Side-chain replacements in a minibinder against a DIM6/NTAB family protein

The target is a conserved bacterial protein of the DIM6/NTAB family.

Target sequence: MDKYFYAPTGEHELQYSPVNAIIGPRPIGWISSVSPSGQANLAPYSFFNVFNRKPPIIGFASIGRKDSVRNIEATGQFCWNMVSTSQLAAMDATSDPITGDEFEFAGIEKAPSRLIAVPQVAQSHAVFECLLTQIEQLKDASGKVTESVMVFGEVIGVHLDRSMIDDGLFITERAEPLLRSGGAETYFRITAESRIDYRR

Starting minibinder: MYNLFIAIVDDDGEVEYFEADISEEAAEEIRDNIEEFVRSLAGDGVKATLLRANGYVVLALFEYDGKVSRLIVAIREKEQ

The two are predicted to dock like this:
């Protein structure tokens, strides 16, 4: 195998850093939160995943303390809303830096939570209600603080469309989740044709 | 200076929000006495059950007259 090597702190021959395309496609963290005065916020984060099984703990990273992070620090709560392929344009509209309620700006219908005080995306096939467990400012290998903040939450409530359940199983490809790759514009979708079941 | 956030979610999902600035001493008192604080918010005749509590957030249930409300409390130091 002929391999290309570079160090991220050095020069390289690629047009852009491929790191986010290599670690991809990734699930999207479509995070809703509420300010201390009750103003809703909704924004997408492409650095997002599950990090513990029992209890379920999810996490997302924000570059800088944006409104979502400030709200979560102040209120201790947030929701994760699944993004399906058909919701790409609505999700993208919530990434704009606006003053005000992203649900209203993007024309997204709200649904109430059962346990916490955070509105949800009514059209999402799955929603997690979360309580804040940990916030970490990321550091580089020299211990220098970066701009990135990692937010972790325990999933304490799950909302799931019954139409995504078959024989007691969540059918991932039926939900058509949208995944983020590298670059400014690349996403992937999940289809039944891409499904692989492997035992052992 | 600290910020105190309180949300009460009623049985129908309607939310009342409260926010106040409090002293460091008040914040420590609440954190050190969280069960008493939650009970004081509940009022007479309300059964309060603490579900989750950590250094960031408290979730409790209020039960009164067959109805269940959610209480969320958060306290954080304000940035300079």
């Amino acid at each position: 195998m002929d391999k290309y090597f570079y160090a991220p702190t050095g020069e390289h021959e690629l047009q852009y850093s491929p790191v986010n395309a290599i670690i991809g496609p990734r699930p999207i963290g479509w995070i809703s939160s509420v300010s201390p005065s009750g103003q809703a916020n909704l924004a997408p984060y492409s650095f997002f995943n599950v990090f513990n099984r029992k209890p379920p703990i999810i996490g997302f990273a924000s570059i800088g303390r944006k409104d979502s992070v400030r709200n979560i620090e102040a209120t201790g709560q947030f929701c994760w809303n699944m993004v399906s392929t058909s919701q790409l344009a609505a999700m993208d509209a919530t990434s704009d830096p606006i003053t005000g309620d992203e649900f209203e700006f993007a024309g997204i219908e709200k649904a109430p939570s059962r346990l916490i005080a955070v509105p949800q995306v009514a059209q999402s096939h799955a929603v997690f209600e979360c309580l804040l467990t940990q916030i970490e400012q990321l550091k580089d290998a020299s211990g220098k603080v970066t701009e990135s903040v990692m937010v972790f939450g325990e999933v304490i409530g799950v909302h799931l469309d019954r139409s995504m359940i078959d024989d007691g199983l969540f059918i991932t490809e039926r939900a058509e989740p949208l995944l983020r790759s590298g670059g400014a514009e690349t996403y992937f979708r999940i289809t039944a044709e891409s499904r692989i079941d492997y035992r052992r | 200076m600290y910020n105190l956030f309180i949300a009460i979610v009623d049985d129908d999902g309607e939310v009342e929000y409260f926010e106040a600035d409090i002293s460091e001493e008040a914040a420590e008192e609440i954190r050190d006495n969280i069960e008493e604080f939650v009970r004081s918010l509940a009022g007479d005749g309300v059964k309060a059950t603490l579900l989750r509590a950590n250094g960031y957030v408290v979730l409790a249930l209020f039960e009164y007259d067959g109805k269940v409300s959610r209480l969320i409390v958060a306290i954080r130091e304000k940035e300079q």

All structures and binding changes described here are computed predictions, not experimental observations.

Are the binder replacements Asn3→Leu, Arg52→Tyr and Val57→Leu together beneficial, detrimental or neutral? They are predicted to be strongly detrimental, so the starting design remains the reference, the best design so far and the basis of each new mutant. In it, Arg52 forms a salt bridge with target Glu154 and joins Val57 against target Leu131, while Asn3 only grazes target Pro36. The mutant cannot be placed reliably on the target, plausibly because tyrosine lacks the charge for that bridge and leucine needs more room than valine.

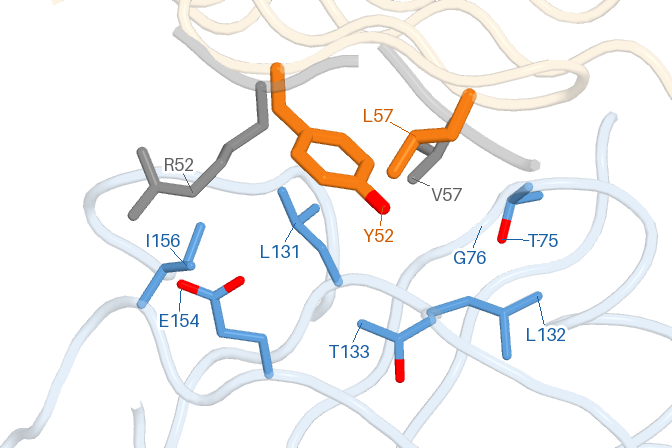
Arg52→Tyr and Val57→Leu overlaid on the reference pose near target Leu131 and Glu154, with old side chains grey, new ones orange and target residues blue. Each close-up shows one of several predicted models, with close polar atoms joined by dashes; the text goes by what most predictions agree on, which may be fewer bonds.

Do Asn54→Phe and Leu59→His help or hurt binding? They are predicted to hurt badly. The reference's Asn54 hydrogen-bonds to the backbone of target Leu132, and its Leu59 rests on target Leu131. No dependable complex emerges for the mutant. A phenylalanine side chain cannot make that bond, and histidine is a more polar partner for leucine, so either could be responsible.

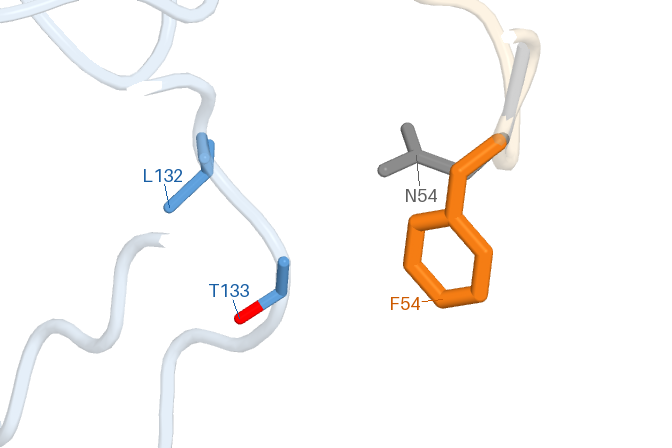
Asn54→Phe overlaid on the reference pose beside target Leu132 and Thr133.

With Tyr17→Phe and Glu79→Arg, would the complex be more or less stable? More stable, by prediction, and this mutant becomes the reference. Phe17 gives up the tyrosine's hydrogen bond to the backbone of target Ala117 and its contact with target Val34, but lies against target Ser37, Gly38 and Ala117. Loop residue Glu79 has no lasting partner, whereas Arg79 makes a salt bridge with target Glu73, despite also touching the like-charged target Arg65. The bridge may explain the gain, though neither replacement is tested alone.

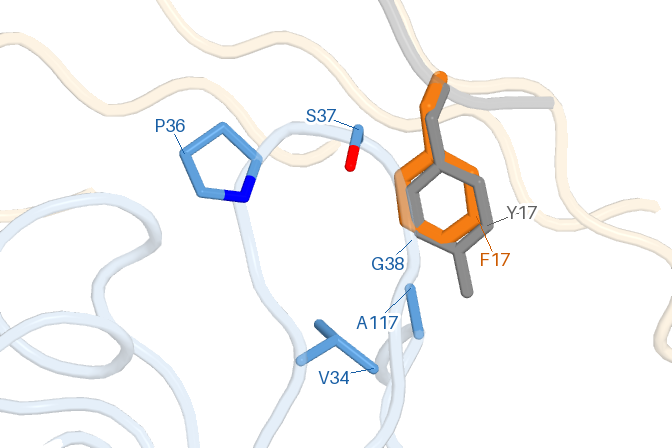
Tyr17→Phe among target Val34, Ser37, Gly38 and Ala117.

Does combining Gly13→Ile with Val57→Met favour or disfavour binding? It strongly disfavours predicted binding, leaving the binder's placement uncertain. In the reference, Gly13 just brushes target Pro112, and Val57 sits against target Gly76 and Leu131. Glycine has no side chain, so the valine lies near the target's backbone, where a longer methionine may not fit.

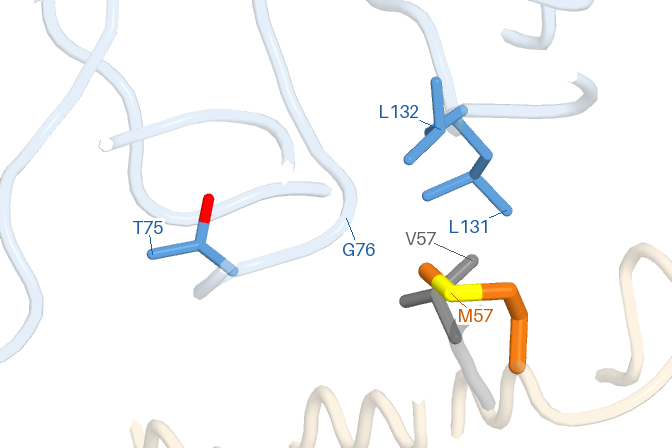
Val57→Met beside target Gly76 and Leu131.

Do Arg52→Lys, Asn54→Leu and Tyr56→Lys improve complementarity at the interface? No, modelled binding worsens sharply, with no clear bound arrangement. The reference's loop residue Tyr56 lies along target Leu132, Thr133 and Gln134 and hydrogen-bonds to the backbone of target Ile135. Lys52 keeps a positive charge, but losing both the ring and Asn54's hydrogen bond probably loosens the hold on this target strand.

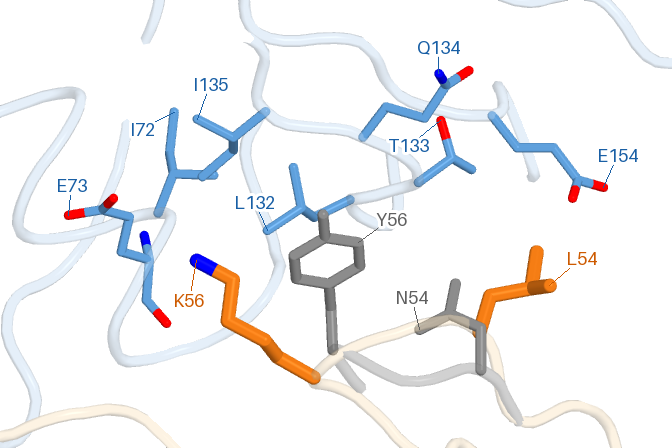
Asn54→Leu and Tyr56→Lys overlaid on the reference pose along target Leu132 to Ile135.

Which label suits Tyr56→Asn with Ile72→Val: beneficial, detrimental or neutral? Detrimental, by a wide computed margin. Both replacements shrink side chains that touch the target, Tyr56 at the strand around target Thr133 and Ile72 at target Ile116. Lost packing surface is a reasonable explanation, although the mutant's own contacts cannot be established.

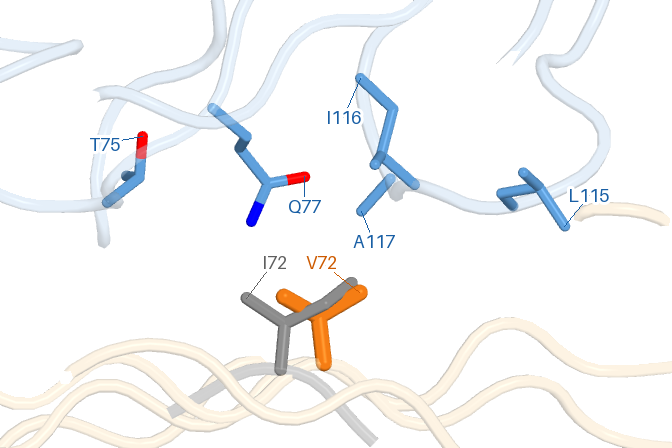
Ile72→Val near target Gln77, Leu115 and Ile116.

Is binding helped or hurt by Phe17→Arg and Leu59→Glu? It is predicted to be greatly hurt, and no trustworthy complex results. Both put a charge where the reference uses a nonpolar strand residue, Phe17 against target Gly38 and Ala117, and Leu59 against target Leu131. Burying charges without partners is costly, which may be the trouble here.

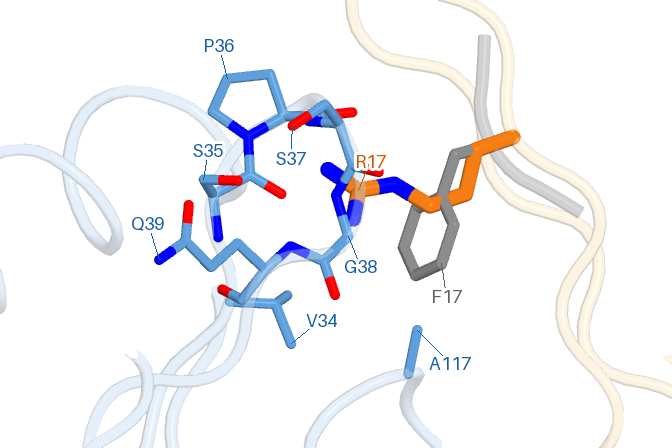
Phe17→Arg overlaid on the reference pose near target Val34, Ser37, Gly38 and Ala117.

Would Tyr56→Thr, Leu59→Met and Arg79→Glu make the complex more or less stable? Much less stable, according to the prediction, which finds no settled placement. Threonine is too small to cover the target strand as Tyr56 does, and methionine alters the shape facing target Leu131. Glu79 gives up the bridge to target Glu73, but the starting design docks with that same glutamate, so the other replacements probably contribute.

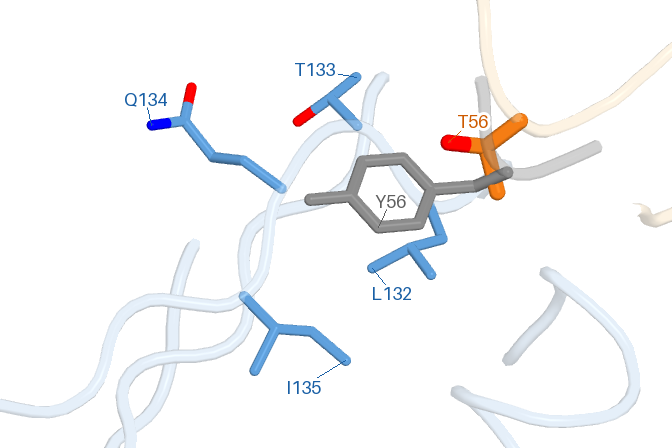
Tyr56→Thr beside target Leu132 to Ile135.

Do Gly13→Arg and Asn54→Pro favour or disfavour binding? They are expected to disfavour it heavily, and the bound geometry is unresolved. Proline cannot reproduce Asn54's hydrogen bond to target Leu132 and, lacking a backbone NH, may distort the binder's third strand. Arginine also adds bulk near target Pro112.

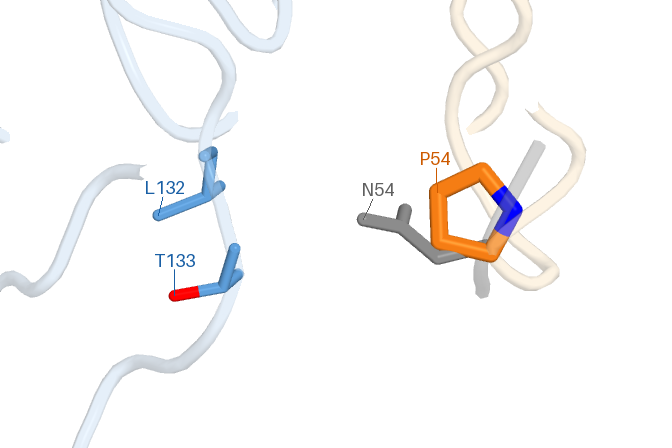
Asn54→Pro overlaid on the reference pose next to target Leu132 and Thr133.

Do the surfaces match better with Tyr56→Asn and Arg76→Ser? No, predicted binding is far worse. Ser76 trades the arginine's packing against target Glu73 for a hydrogen bond to its backbone, but Asn56 holds none of the tyrosine's contacts. Elsewhere, binder Val15 and Phe17 leave target Ala117, binder Leu59 moves from target Leu131 to Leu115, and binder Arg70 bonds to the backbone of target Ser113. This suggests that the whole binder shifts.

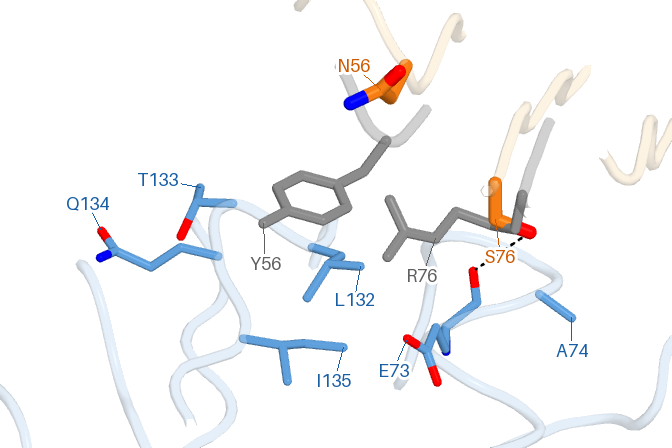
Tyr56→Asn and Arg76→Ser with target Glu73, Ala74 and Leu132 to Ile135.

Should Phe5→Leu, Gly13→Met and Val57→Tyr be called beneficial, detrimental or neutral? Severely detrimental in the calculation, which yields no convincing docking. Phe5, on the binder's first strand, touches both Pro36 and Thr75 of the target, and leucine may not span that gap. Tyrosine could also crowd the space that Val57 occupies by target Gly76.

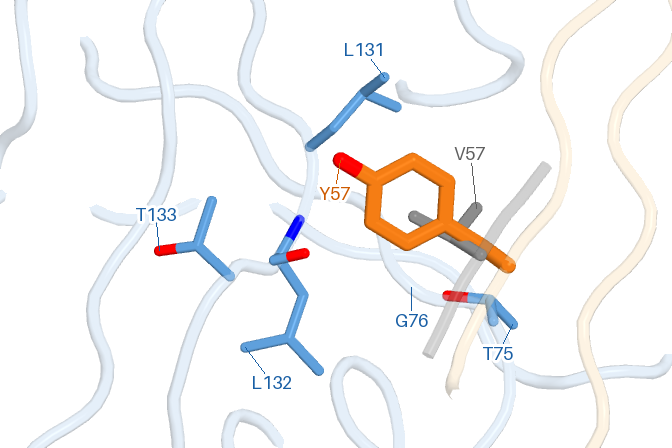
Val57→Tyr overlaid on the reference pose near target Thr75, Gly76 and Leu131.

Do Val9→Ser, Arg76→Asp and Arg79→Leu hurt or help? They hurt predicted binding greatly, and the mutant's position is uncertain. Serine makes Val9's nonpolar contact with target Ala117 polar. Near target Glu73, the binder loses both arginines and gains a negative charge, which may turn attraction into repulsion.

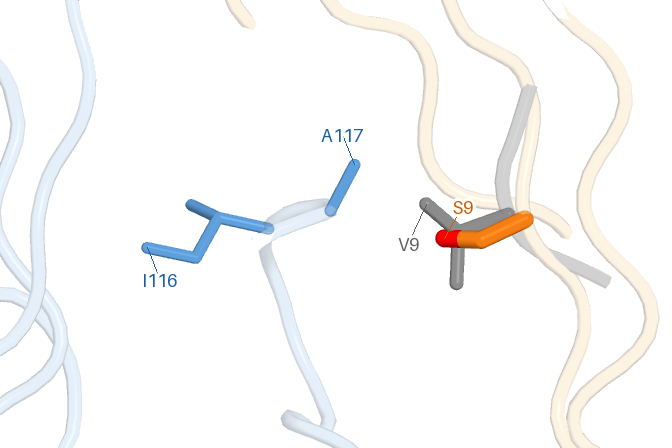
Val9→Ser overlaid on the reference pose beside target Ile116 and Ala117.

If Val57→Ile and Arg79→Lys go into the binder, is the complex more or less stable? It is modelled as far less stable, with no reliable structure. Both replacements are conservative: lysine could still pair with target Glu73, and isoleucine adds just one carbon near target Gly76 and Leu131. A tight fit at binder position 57 would agree with the other mutants there, but the contacts do not explain so large a loss.

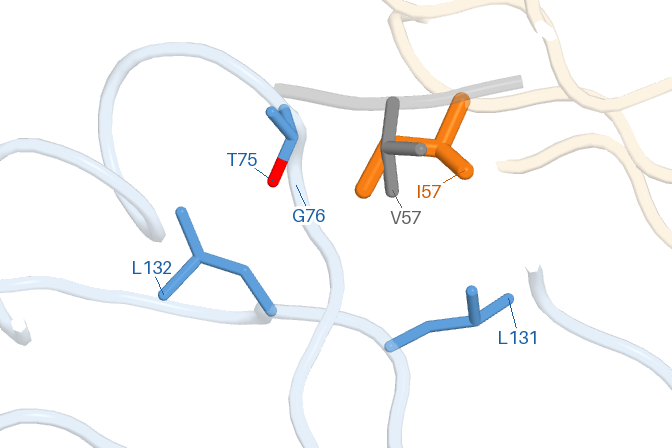
Val57→Ile next to target Gly76 and Leu131.

Is binding favoured or disfavoured by Val9→Leu, Glu19→His and Tyr56→Asn? Strongly disfavoured, by prediction, with the new contacts undetermined. The reference's Val9 touches target Ala117, and its Glu19 touches target Pro36. Either change could matter, but losing the ring at binder position 56 is what this mutant shares with several earlier poor ones.

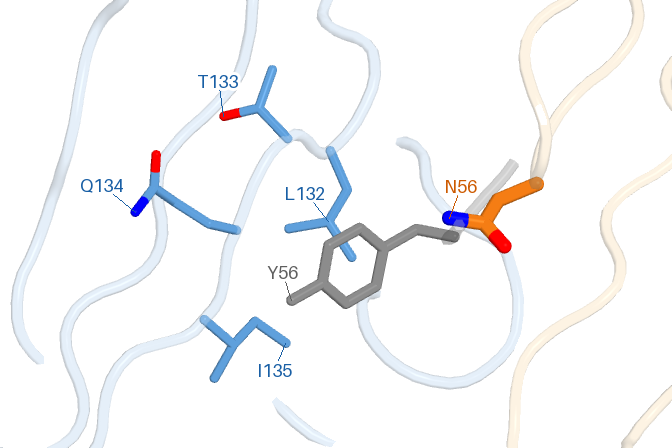
Tyr56→Asn alongside target Leu132 to Ile135.

Do Val15→Ala and Arg76→Ser improve complementarity? Yes, predicted binding improves, and both pass into the new reference. Val15 rests on target Ala117 and Arg76 on target Glu73, whereas their smaller successors only skim those residues, so the contacts do not explain the gain. Since Ser76 is acceptable here, Tyr56→Asn looks the likelier cause of the loss when those two are paired.

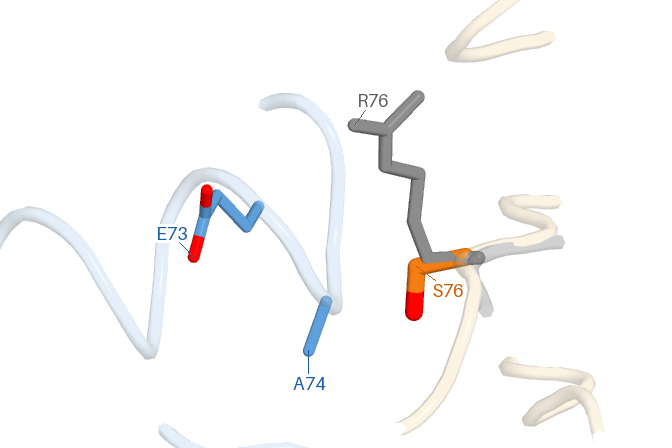
Arg76→Ser beside target Glu73 and Ala74.

Are Ala7→Ser, Ala26→Glu and Lys47→Thr beneficial, detrimental or neutral? Beneficial, as computed, and all three join the reference. Ala7 scarcely reaches target Ala117, while Ser7 hydrogen-bonds to target Gln77. Packing also appears between binder Ala15 and target Ala117, binder Tyr56 and target Ile135, and binder Ile72 and target Gln77, although binder Arg70 loses a hydrogen bond to the backbone of target Arg114. The serine hydroxyl is the most direct explanation, since binder positions 26 and 47 make no lasting target contact before or after, but they could act indirectly.

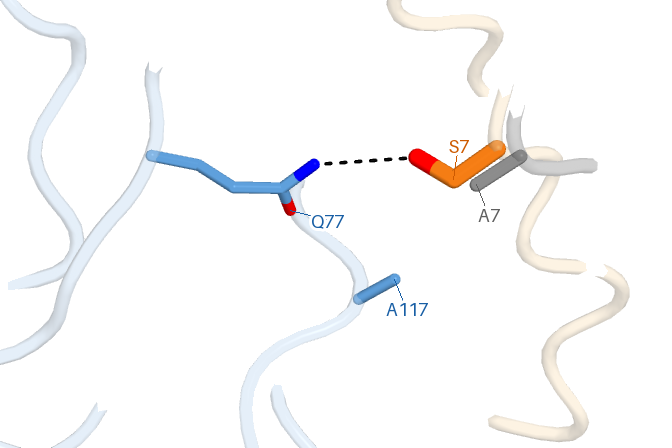
Ala7→Ser with target Gln77 and Ala117.

Does the set Tyr56→Phe, Leu59→Val and Arg70→Lys help or hurt binding? It is predicted to hurt badly, although most contacts survive. Val59 still meets target Leu131, and Lys70 keeps target Leu115 while adding packing and a backbone hydrogen bond at target Arg114. Phe56 still covers target Leu132 to Gln134 but loses both the packing and the hydrogen bond at target Ile135. That points to the tyrosine hydroxyl, without isolating it.

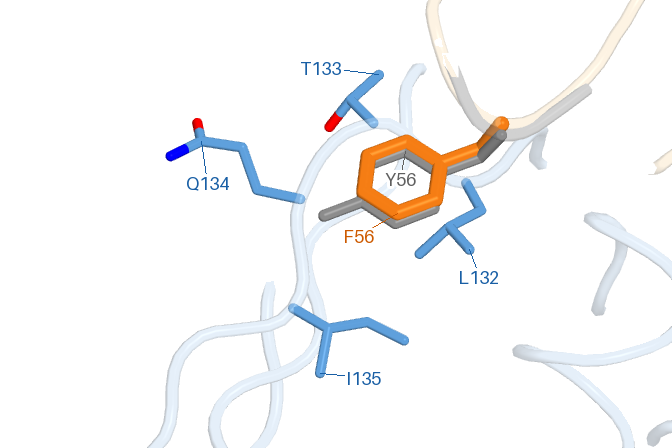
Tyr56→Phe against target Leu132 to Ile135.

Would the complex be more or less stable with Phe17→Met, Tyr56→Trp and Gln80→Leu? About equally stable in the prediction, so the reference stands. Met17 keeps target Val34, Gly38 and Ala117 but not Ser37. Trp56 loses the hydrogen bond and lies against target Glu73, Leu132 and Ile135, while binder position 80 remains without a steady partner. Binder Val9, Arg52 and Ile72 gain packing with target Leu115, Glu154 and Leu131, respectively. The larger ring and these additions may make up for the missing bond.

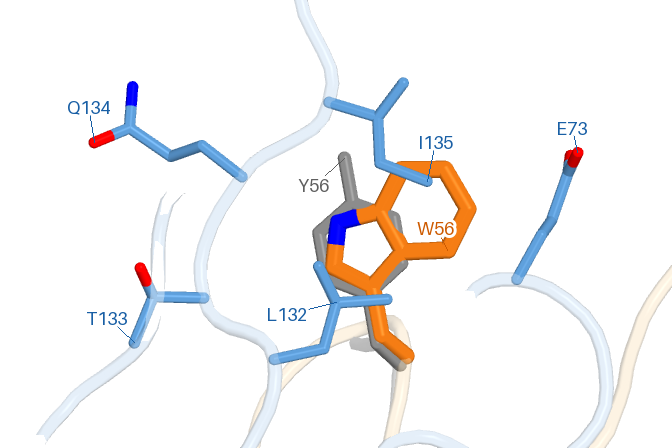
Tyr56→Trp with target Glu73 and Leu132 to Ile135.

The best design overall carries Ala7→Ser, Val15→Ala, Tyr17→Phe, Ala26→Glu, Lys47→Thr, Arg76→Ser and Glu79→Arg. It is predicted to bind far better than the start, through a confidently modelled interface.

Final sequence: MYNLFISIVDDDGEAEFFEADISEEEAEEIRDNIEEFVRSLAGDGVTATLLRANGYVVLALFEYDGKVSRLIVAISEKRQ

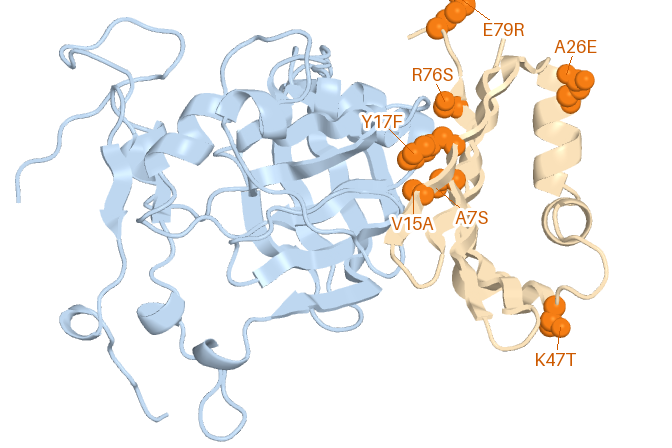
The whole final complex, with the target pale blue, the binder pale orange and side chains that differ from the start as orange spheres.

What does this target want from a binder? Along the target strand from Leu131 to Ile135, the predictions favour a large aromatic at binder position 56 that reaches target Ile135, either tyrosine or possibly tryptophan. Beside it they favour Asn54 for its bond to the target backbone, a compact Val57, a nonpolar Leu59, and Arg52 paired with target Glu154.

Across the rest of the binder's sheet, they favour nonpolar packing: Phe5 on target Pro36 and Thr75, Phe17 or perhaps methionine by target Val34 and Gly38, and Val9, Ala15 and Ile72 around target Ile116 and Ala117. A small polar Ser7 suits target Gln77, and serine suffices at binder position 76. Arg79 arrives with a predicted gain, though its salt bridge is not among the final contacts.

The predictions argue against removing the ring at binder position 56, enlarging Val57, making Asn54 nonpolar, or putting charges at positions 17 and 59. Every mutant combines several replacements, so each of these preferences is an inference from the overall pattern.